Substitutions in a minibinder against a DUF3303 protein

The target was a DUF3303 domain-containing protein from Desulfobotulus.

Target sequence: MQNIEIIRICAFNEASREEAVIKAREVIETCHNGGEGVAIWTSTDQSTDMLILLKRKGDIPIKSYSMEGLQIADYFSRFGWISHSLWQDIAPMEEKTSG

Starting minibinder sequence: GKIYVSKLFIQVPEDQKLTEEDKEEIKKNYRELIRRRKNLSEDVEIDVKIEVVSKEEYEEYAKEHPGKVFYIGLPSGEKKFYVIPKDVSVN

The predicted pose of the binder on its target:
Amino acid sequence: MQNIEIIRICAFNEASREEAVIKAREVIETCHNGGEGVAIWTSTDQSTDMLILLKRKGDIPIKSYSMEGLQIADYFSRFGWISHSLWQDIAPMEEKTSG
Amino acid sequence: GKIYVSKLFIQVPEDQKLTEEDKEEIKKNYRELIRRRKNLSEDVEIDVKIEVVSKEEYEEYAKEHPGKVFYIGLPSGEKKFYVIPKDVSVN
Repeated sequence: MQNIEIIRICAFNEASREEAVIKAREVIETCHNGGEGVAIWTSTDQSTDMLILLKRKGDIPIKSYSMEGLQIADYFSRFGWISHSLWQDIAPMEEKTSG
Repeated sequence: GKIYVSKLFIQVPEDQKLTEEDKEEIKKNYRELIRRRKNLSEDVEIDVKIEVVSKEEYEEYAKEHPGKVFYIGLPSGEKKFYVIPKDVSVN
């Protein structure tokens, strides 16, 4: 079972999204070795939208934002509107096909 | 024409002010956002109204509907607001 934090950035315009992407990559490179557990996605049909996904550790469903997530949401609000949400994977685990 | 009606409930942090210029900037940005999000044609009028709410009212709503609130900054980066959009479509 995997838990993630999603920070959706609805940027003011395309230029703001470009700037946000650059800054997000810089933050990951300088603050987290290898950027493990962090992903950046840009929308293909909404040229102003992007996501920052934070993988949360542990098997217990999360009910609160992380300090890291709050800091990211606060900083990136300079580029647009932020929707911050918590998610849990409910897909079935694949088991070995041994007899 | 058709009119898309939206109301934004805004919680203003104690150390900030929500000026008329701020309100117009927020309305402009939200009209553009909702037009993109809802695929509204340019001939649809988007009417955005702003109402200020208390911190307690915001927190109660956000607790029950965490995916339906926004945290926003203005382009200056100095002002931050908490927003509950409630959209109503009107024909």

All structures, and all verdicts on whether binding rose, fell or held steady, were computed rather than measured.

1. R36K, in the binder's first helix, scored below the starting design. Arg36 had rested against target Thr48 and hydrogen-bonded to it, whereas the lysine variant could not be placed reliably on the target. Since lysine keeps the positive charge, the position probably depended on arginine's longer reach or its broad array of hydrogen-bond donors. The starting design remained the incumbent.

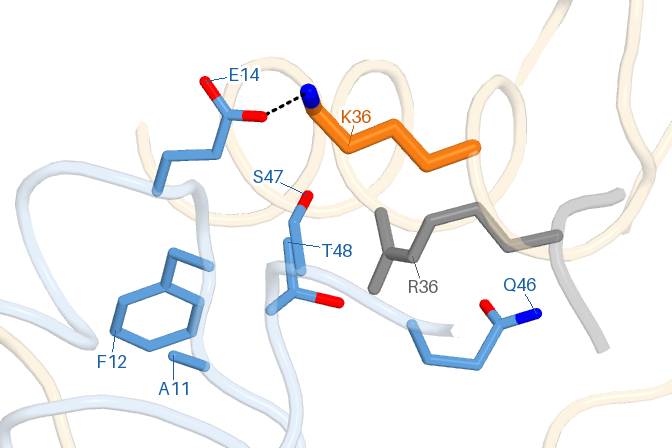
R36K near target Ala11, Phe12 and Thr48, with the old side chain in gray, the new one in orange and target residues in blue. Dashes in these pictures mark polar contacts in a single prediction; some don't hold up in repeat predictions, and the text doesn't count them.

2. Y30Q in the first helix and G73N in the third strand together ranked far lower, with no dependable model of the complex. Binder Tyr30 had packed against target Trp81, and the backbone of Gly73 had bonded to that of target Ser77. Losing an aromatic partner for the tryptophan or crowding the backbone pairing could each have been responsible.

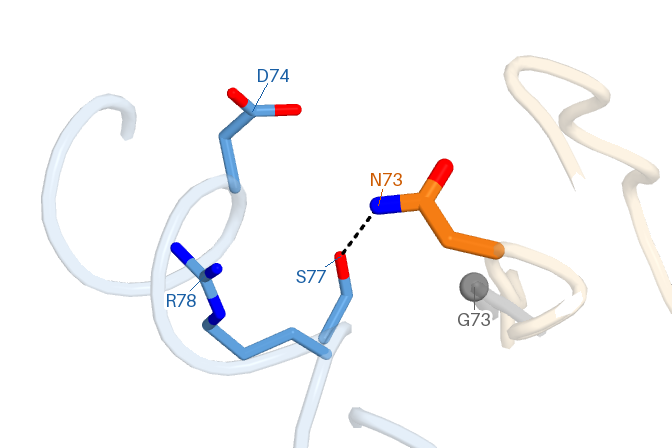
G73N beside target Asp74, Ser77 and Arg78.

3. With N29V in the first helix and L74Y in the third strand, computed binding went down. Binder Asn29 had lain against target Phe12, which Leu74 only grazed. The variant's binding geometry was uncertain, so the contacts cannot say whether the branched valine or the bulky tyrosine caused the loss.

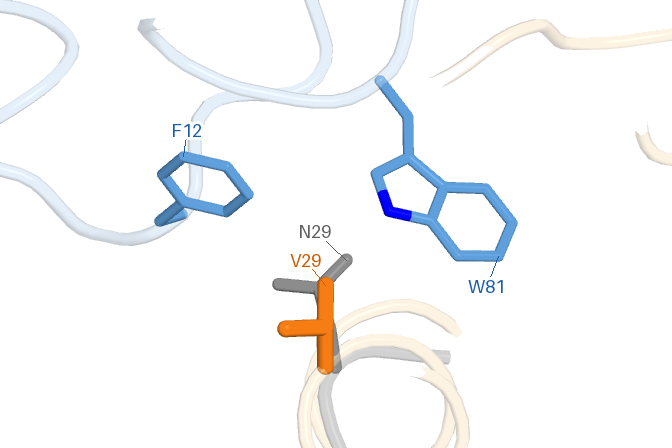
N29V with target Phe12 and Trp81.

4. L8F in the first strand, paired with F70W in the third, was predicted to destabilize the complex. Binder Phe70 had covered target Trp81, Ile82 and Ser83, while Leu8 just reached the same tryptophan. Two enlarged side chains may have overfilled this region, although no trustworthy arrangement emerged to show it.

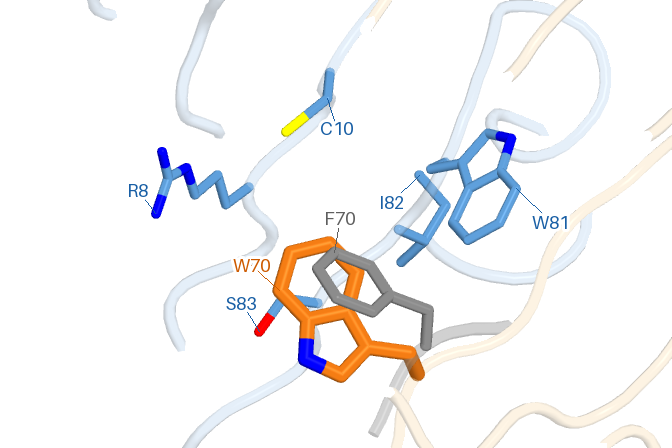
F70W among target Arg8, Cys10, Trp81, Ile82 and Ser83.

5. E32D in the first helix came with F70M, and the modelled interface improved. Binder Glu32 had brushed target Phe12, while Asp32 made no lasting contact. Met70 kept the packing on target Trp81 but gave up Ile82 and Ser83, and binder Tyr71 stopped packing on target Asp74. A flexible methionine may suit the tryptophan better than a rigid ring does, but the contacts do not explain the gain or apportion it. Both substitutions were carried forward.

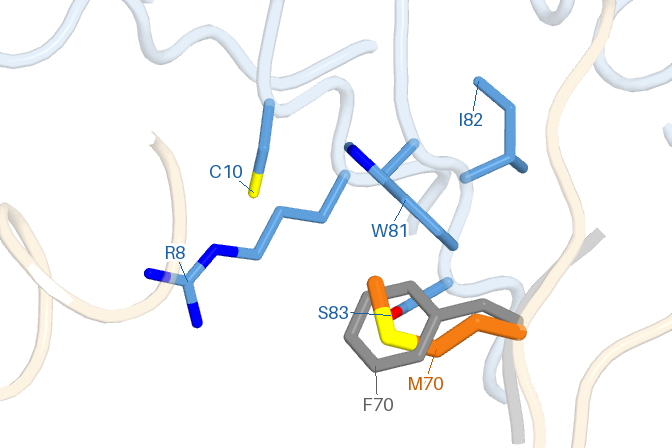
F70M shown with target Trp81, Ile82 and Ser83.

6. The reversion M70F, combined with G73T, scored below the incumbent. Phe70 recovered its contacts with target Ile82 and Ser83. Thr73 kept the backbone bond to target Ser77, added another hydrogen bond to it, and packed against both that serine and target Arg78. Elsewhere, binder Ile26 and Lys80 lost their packing on target Trp81 and Asp74, respectively, suggesting that local gains came at the expense of the wider fit.

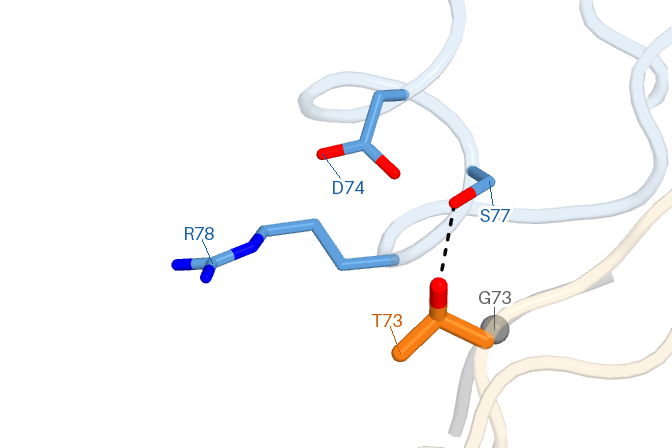
G73T next to target Asp74, Ser77 and Arg78.

7. When R36N was joined by I72M in the third strand, computed binding went down sharply and no convincing complex was obtained. Arg36 had hydrogen-bonded to target Thr48 and the backbone of target Ala11, a span probably beyond the short asparagine. Binder Ile72 had touched target Phe12 and Trp81, so the longer methionine may also have disturbed the packing on those rings.

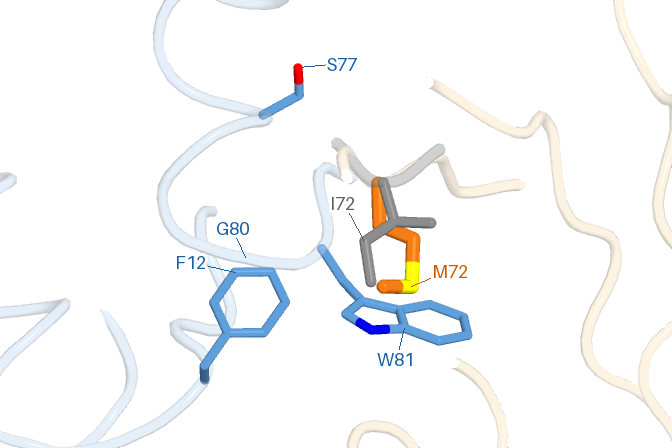
I72M with target Phe12, Ser77, Gly80 and Trp81.

8. R37H in the first helix and N39K in the following loop were predicted to stabilize the complex. Arg37 had formed a salt bridge with target Asp49, but sat close to the positive charge of target Arg8. His37 hydrogen-bonded to the same aspartate and packed against target Cys10, and binder Tyr71 gained a bond to the backbone of target Asp74. A largely neutral histidine plausibly relieved the repulsion while keeping a polar partner. Lys39 only skimmed target Gln46, where Asn39 had made no steady contact, but it too may have contributed. This variant became the incumbent.

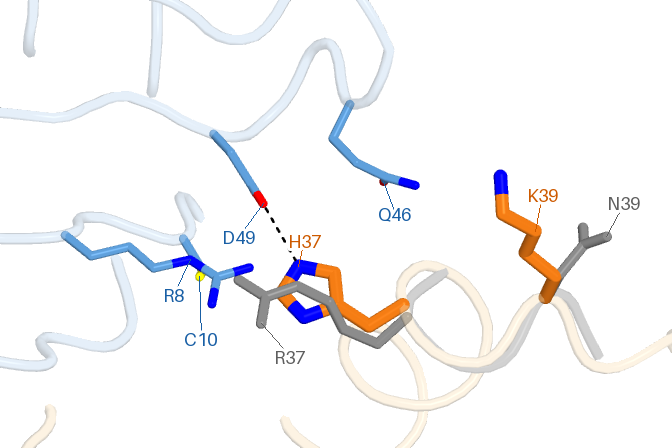
R37H and N39K near target Arg8, Cys10, Gln46 and Asp49.

9. L8M together with L33M, in the first helix, ranked lower. Met33 touched target Cys10 and Trp81 just as Leu33 had, and Met8 engaged the tryptophan more fully than Leu8. These contacts offer no reason for the decline; perhaps the less flexible leucines held the surface in better shape.

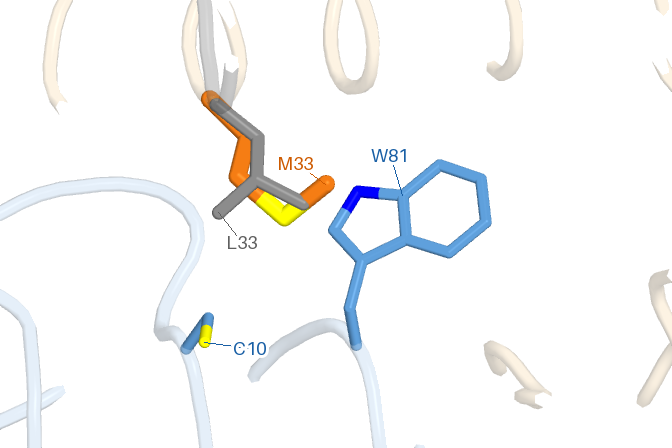
L33M beside target Cys10 and Trp81.

10. R36K returned alongside Y71V in the third strand, and the modelled interface deteriorated. Tyr71 had packed against target Ala73, Asp74, Ser77 and Ile82, hydrogen-bonding to the backbones of the first two. Val71 retained only the packing on target Ser77 and the backbone pairing with target Ile82. Lys36 still bonded to target Thr48 and now touched Gln46, but no longer reached Ala11. Contacts shifted elsewhere too, with binder Pro66 meeting target Tyr65 while binder Asn29 and Ile72 left target Phe12. Both substitutions probably removed useful anchors.

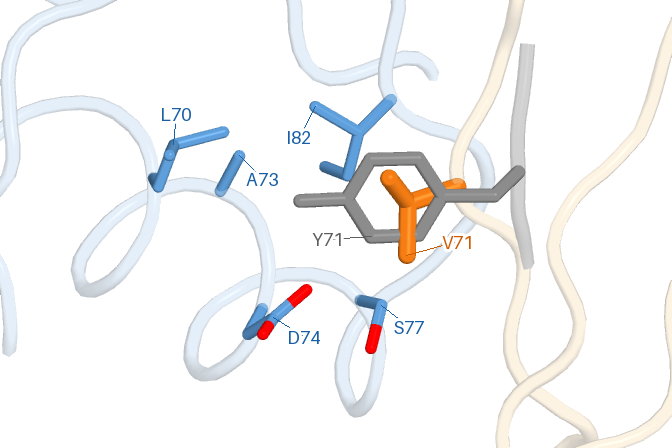
Y71V among target Leu70, Ala73, Asp74, Ser77 and Ile82.

11. M70Q alone scored far below the incumbent. Met70 had lain on target Trp81, but Gln70 met target Ser83 instead, and binder Ile26 also lost its packing on the tryptophan. New contacts from binder Leu8 and Val69, including a backbone bond from the latter to target His84, did not compensate. Glutamine and methionine are similar in size, so the comparison points to a need for nonpolar character here.

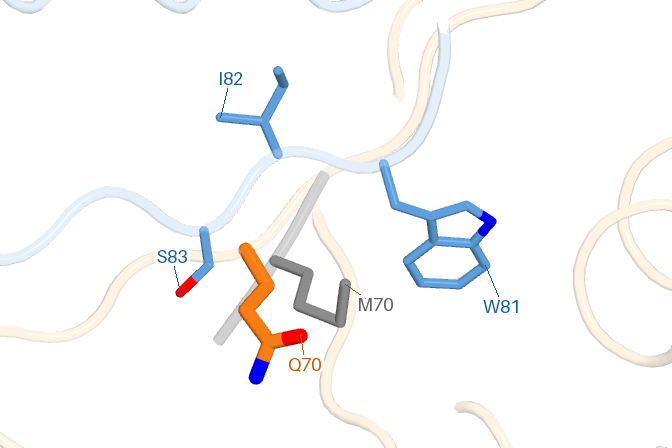
M70Q next to target Trp81, Ile82 and Ser83.

12. With Y30M and the loop substitution G77L, computed binding went down. Met30 still contacted target Trp81, and Leu77 packed against target Arg78, which the glycine had hardly reached. Binder Asn29 gained contact with the tryptophan, but Tyr71 lost its bond to the backbone of target Asp74. Methionine may have been a poor stand-in for a flat ring, or the loop may have needed glycine's freedom.

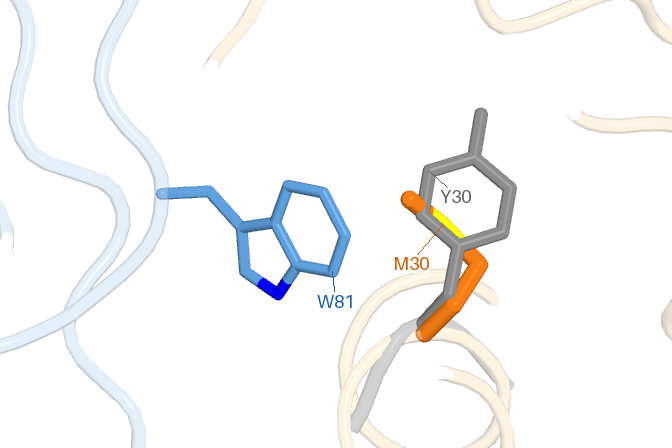
Y30M with target Trp81.

13. H37D plus I72L was predicted to destabilize the complex severely. Asp37 formed a salt bridge with target Arg8 but surrendered the histidine's contacts with target Cys10 and Asp49. Leu72 kept target Phe12 and Trp81 and added Gly80. With opposite target charges nearby, either charge at binder position 37 probably meets some repulsion, although leucine's different branching may share the blame.

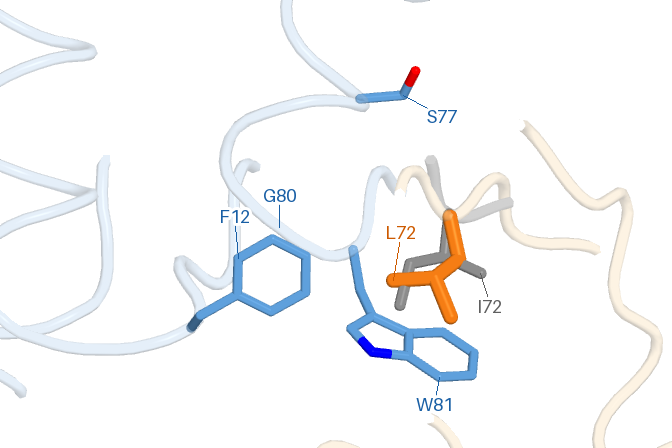
I72L near target Phe12, Ser77, Gly80 and Trp81.

14. The variant carrying Y30V and, in the fourth strand, K80N ranked much lower, and its placement on the target was unresolved. Lys80 had packed against target Asp74 and formed a salt bridge with it, which neutral asparagine cannot do. Valine would offer target Trp81 less surface than Tyr30 did, and is also a modest helix former. Either loss could have mattered.

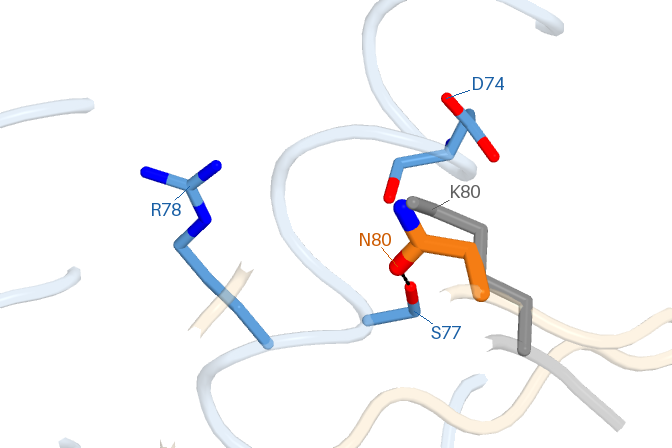
K80N beside target Asp74, Ser77 and Arg78.

15. I72V by itself scored above the incumbent and was kept. Although shorter by a carbon, Val72 preserved the contacts with target Phe12 and Trp81, and binder Asn29 now reached the tryptophan as well. The smaller side chain may have let the neighbouring helix settle more comfortably against the target's rings.

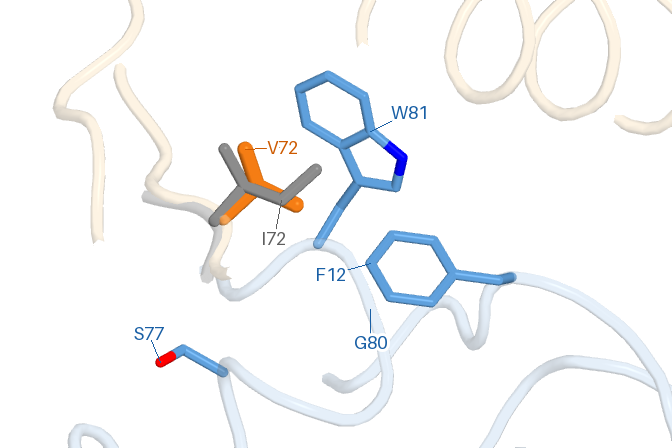
I72V among target Phe12, Ser77, Gly80 and Trp81.

16. H37R and V72I restored two starting residues, and the modelled interface deteriorated markedly. Arg37 again lay near the like charge of target Arg8, this time without a salt bridge, and the histidine's contacts with target Cys10 and Asp49 were gone. Ile72 touched the same target rings as Val72. The loss exceeded the gain from I72V alone, which suggests that histidine at position 37 had value of its own.

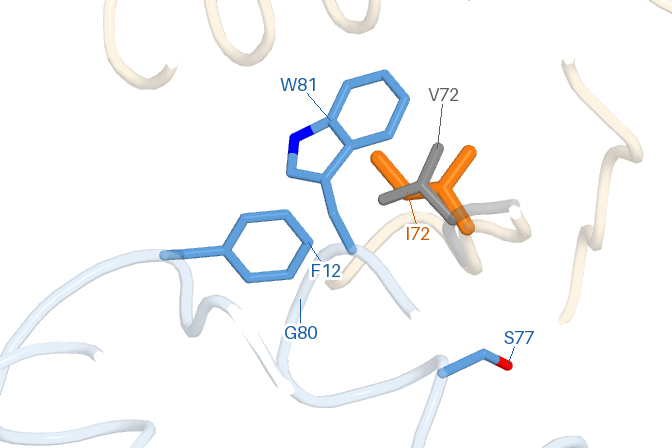
V72I shown with target Phe12, Ser77, Gly80 and Trp81.

17. L33N with G73H scored far below the incumbent. Asn33 stayed on target Trp81 but lost target Cys10, putting a polar amide where leucine had supplied nonpolar packing. His73 kept the backbone pairing and, like threonine before it, added a hydrogen bond to target Ser77 and packing on target Ser77 and Arg78. Again these additions failed to rescue a variant, though the glycine's replacement was not tested on its own.

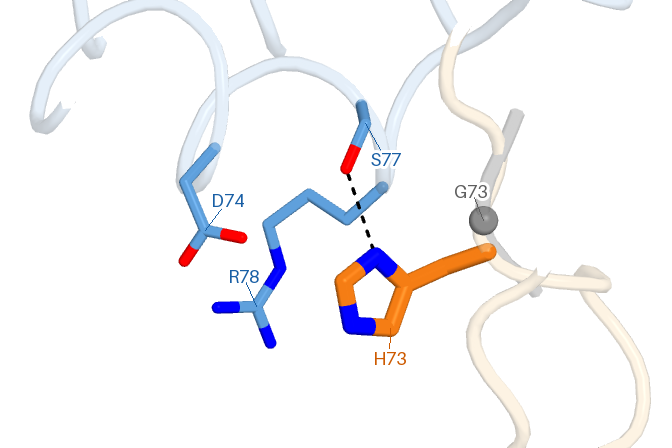
G73H near target Asp74, Ser77 and Arg78.

18. After N29L and the loop substitution P75Q, computed binding went up. Leu29 met target Phe12 and Trp81, as Asn29 had, while Gln75 abandoned the proline's contact with that phenylalanine. Leucine favors helices and presents hydrocarbon to the aromatic rings, making it a plausible source of the gain, but a change in the loop could also have helped. Both substitutions entered the incumbent.

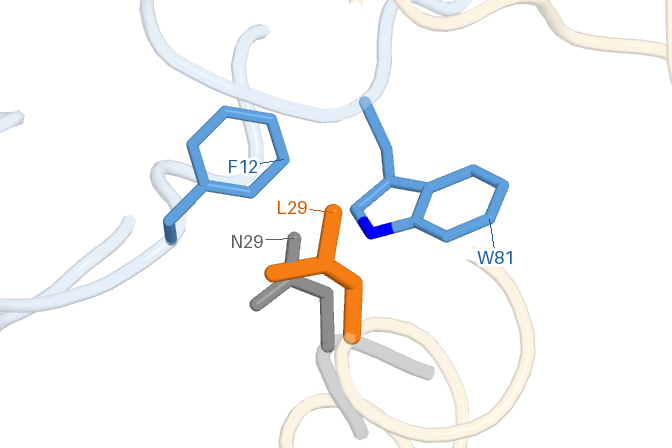
N29L next to target Phe12 and Trp81.

19. I26Q and L29Q, both in the first helix, ranked far lower. Gln26 remained at the fringe of target Trp81, and Gln29 still touched target Phe12 and Trp81. Binder Leu8 and Met70 even gained packing, on target Trp81 and Ile82 respectively. The likely cost was chemical: amides pressed against a nonpolar patch give up hydrogen bonds to water and receive little in return.

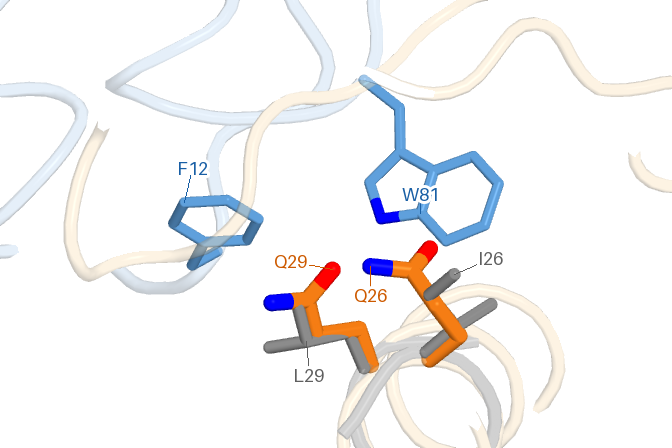
L29Q and I26Q with target Phe12 and Trp81.

The best design was variant 18, which carried N29L, E32D, R37H, N39K, F70M, I72V and P75Q and ranked far higher in predicted binding than the starting design.

Final sequence: GKIYVSKLFIQVPEDQKLTEEDKEEIKKLYRDLIRRHKKLSEDVEIDVKIEVVSKEEYEEYAKEHPGKVMYVGLQSGEKKFYVIPKDVSVN

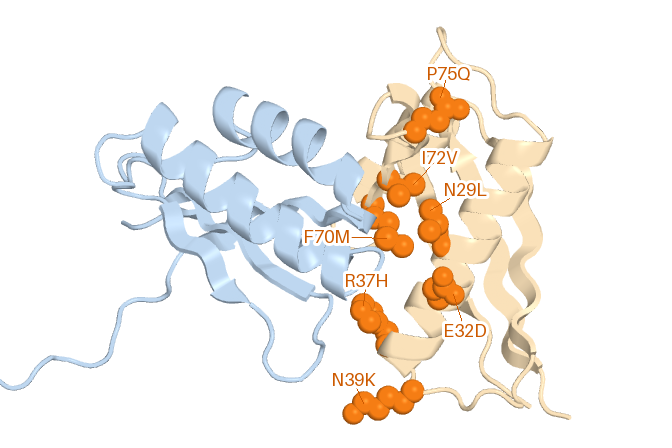
The whole final complex, with the target in pale blue, the binder in pale orange and side chains that differ from the start as orange spheres.

Overall, the predictions favored a closely fitted nonpolar surface around target Trp81, extending to target Phe12 and Cys10. The binder supplied it with Leu29, Tyr30 and Leu33 from its helix and Met70, Val72 and Val83 from its strands. The clearest evidence came from single substitutions, which favored methionine over glutamine at position 70 and valine over isoleucine at 72.

Around that patch, the predictions favored specific polar partners. Binder position 36 preferred arginine, which bonded to target Thr48 and the backbones of target Ala11 and Phe12. Position 37 did best with histidine, able to bond to target Asp49 without bringing a full charge near target Arg8. Binder Tyr71 lay against the target's helix and paired its backbone with target Ile82, binder Gly73 and Ser76 made backbone bonds to target Ser77 and Arg78, and binder Lys80 formed a salt bridge with target Asp74.

By these predictions, the things to avoid were polar amides in the nonpolar patch, either charge at binder position 37, shorter side chains at 36, 71 and 80, and replacement of Tyr30 or Gly73, though most of these lessons rest on paired substitutions. Additional contacts were often no sign of better computed binding; the chemistry and fit of each side chain appeared to matter more.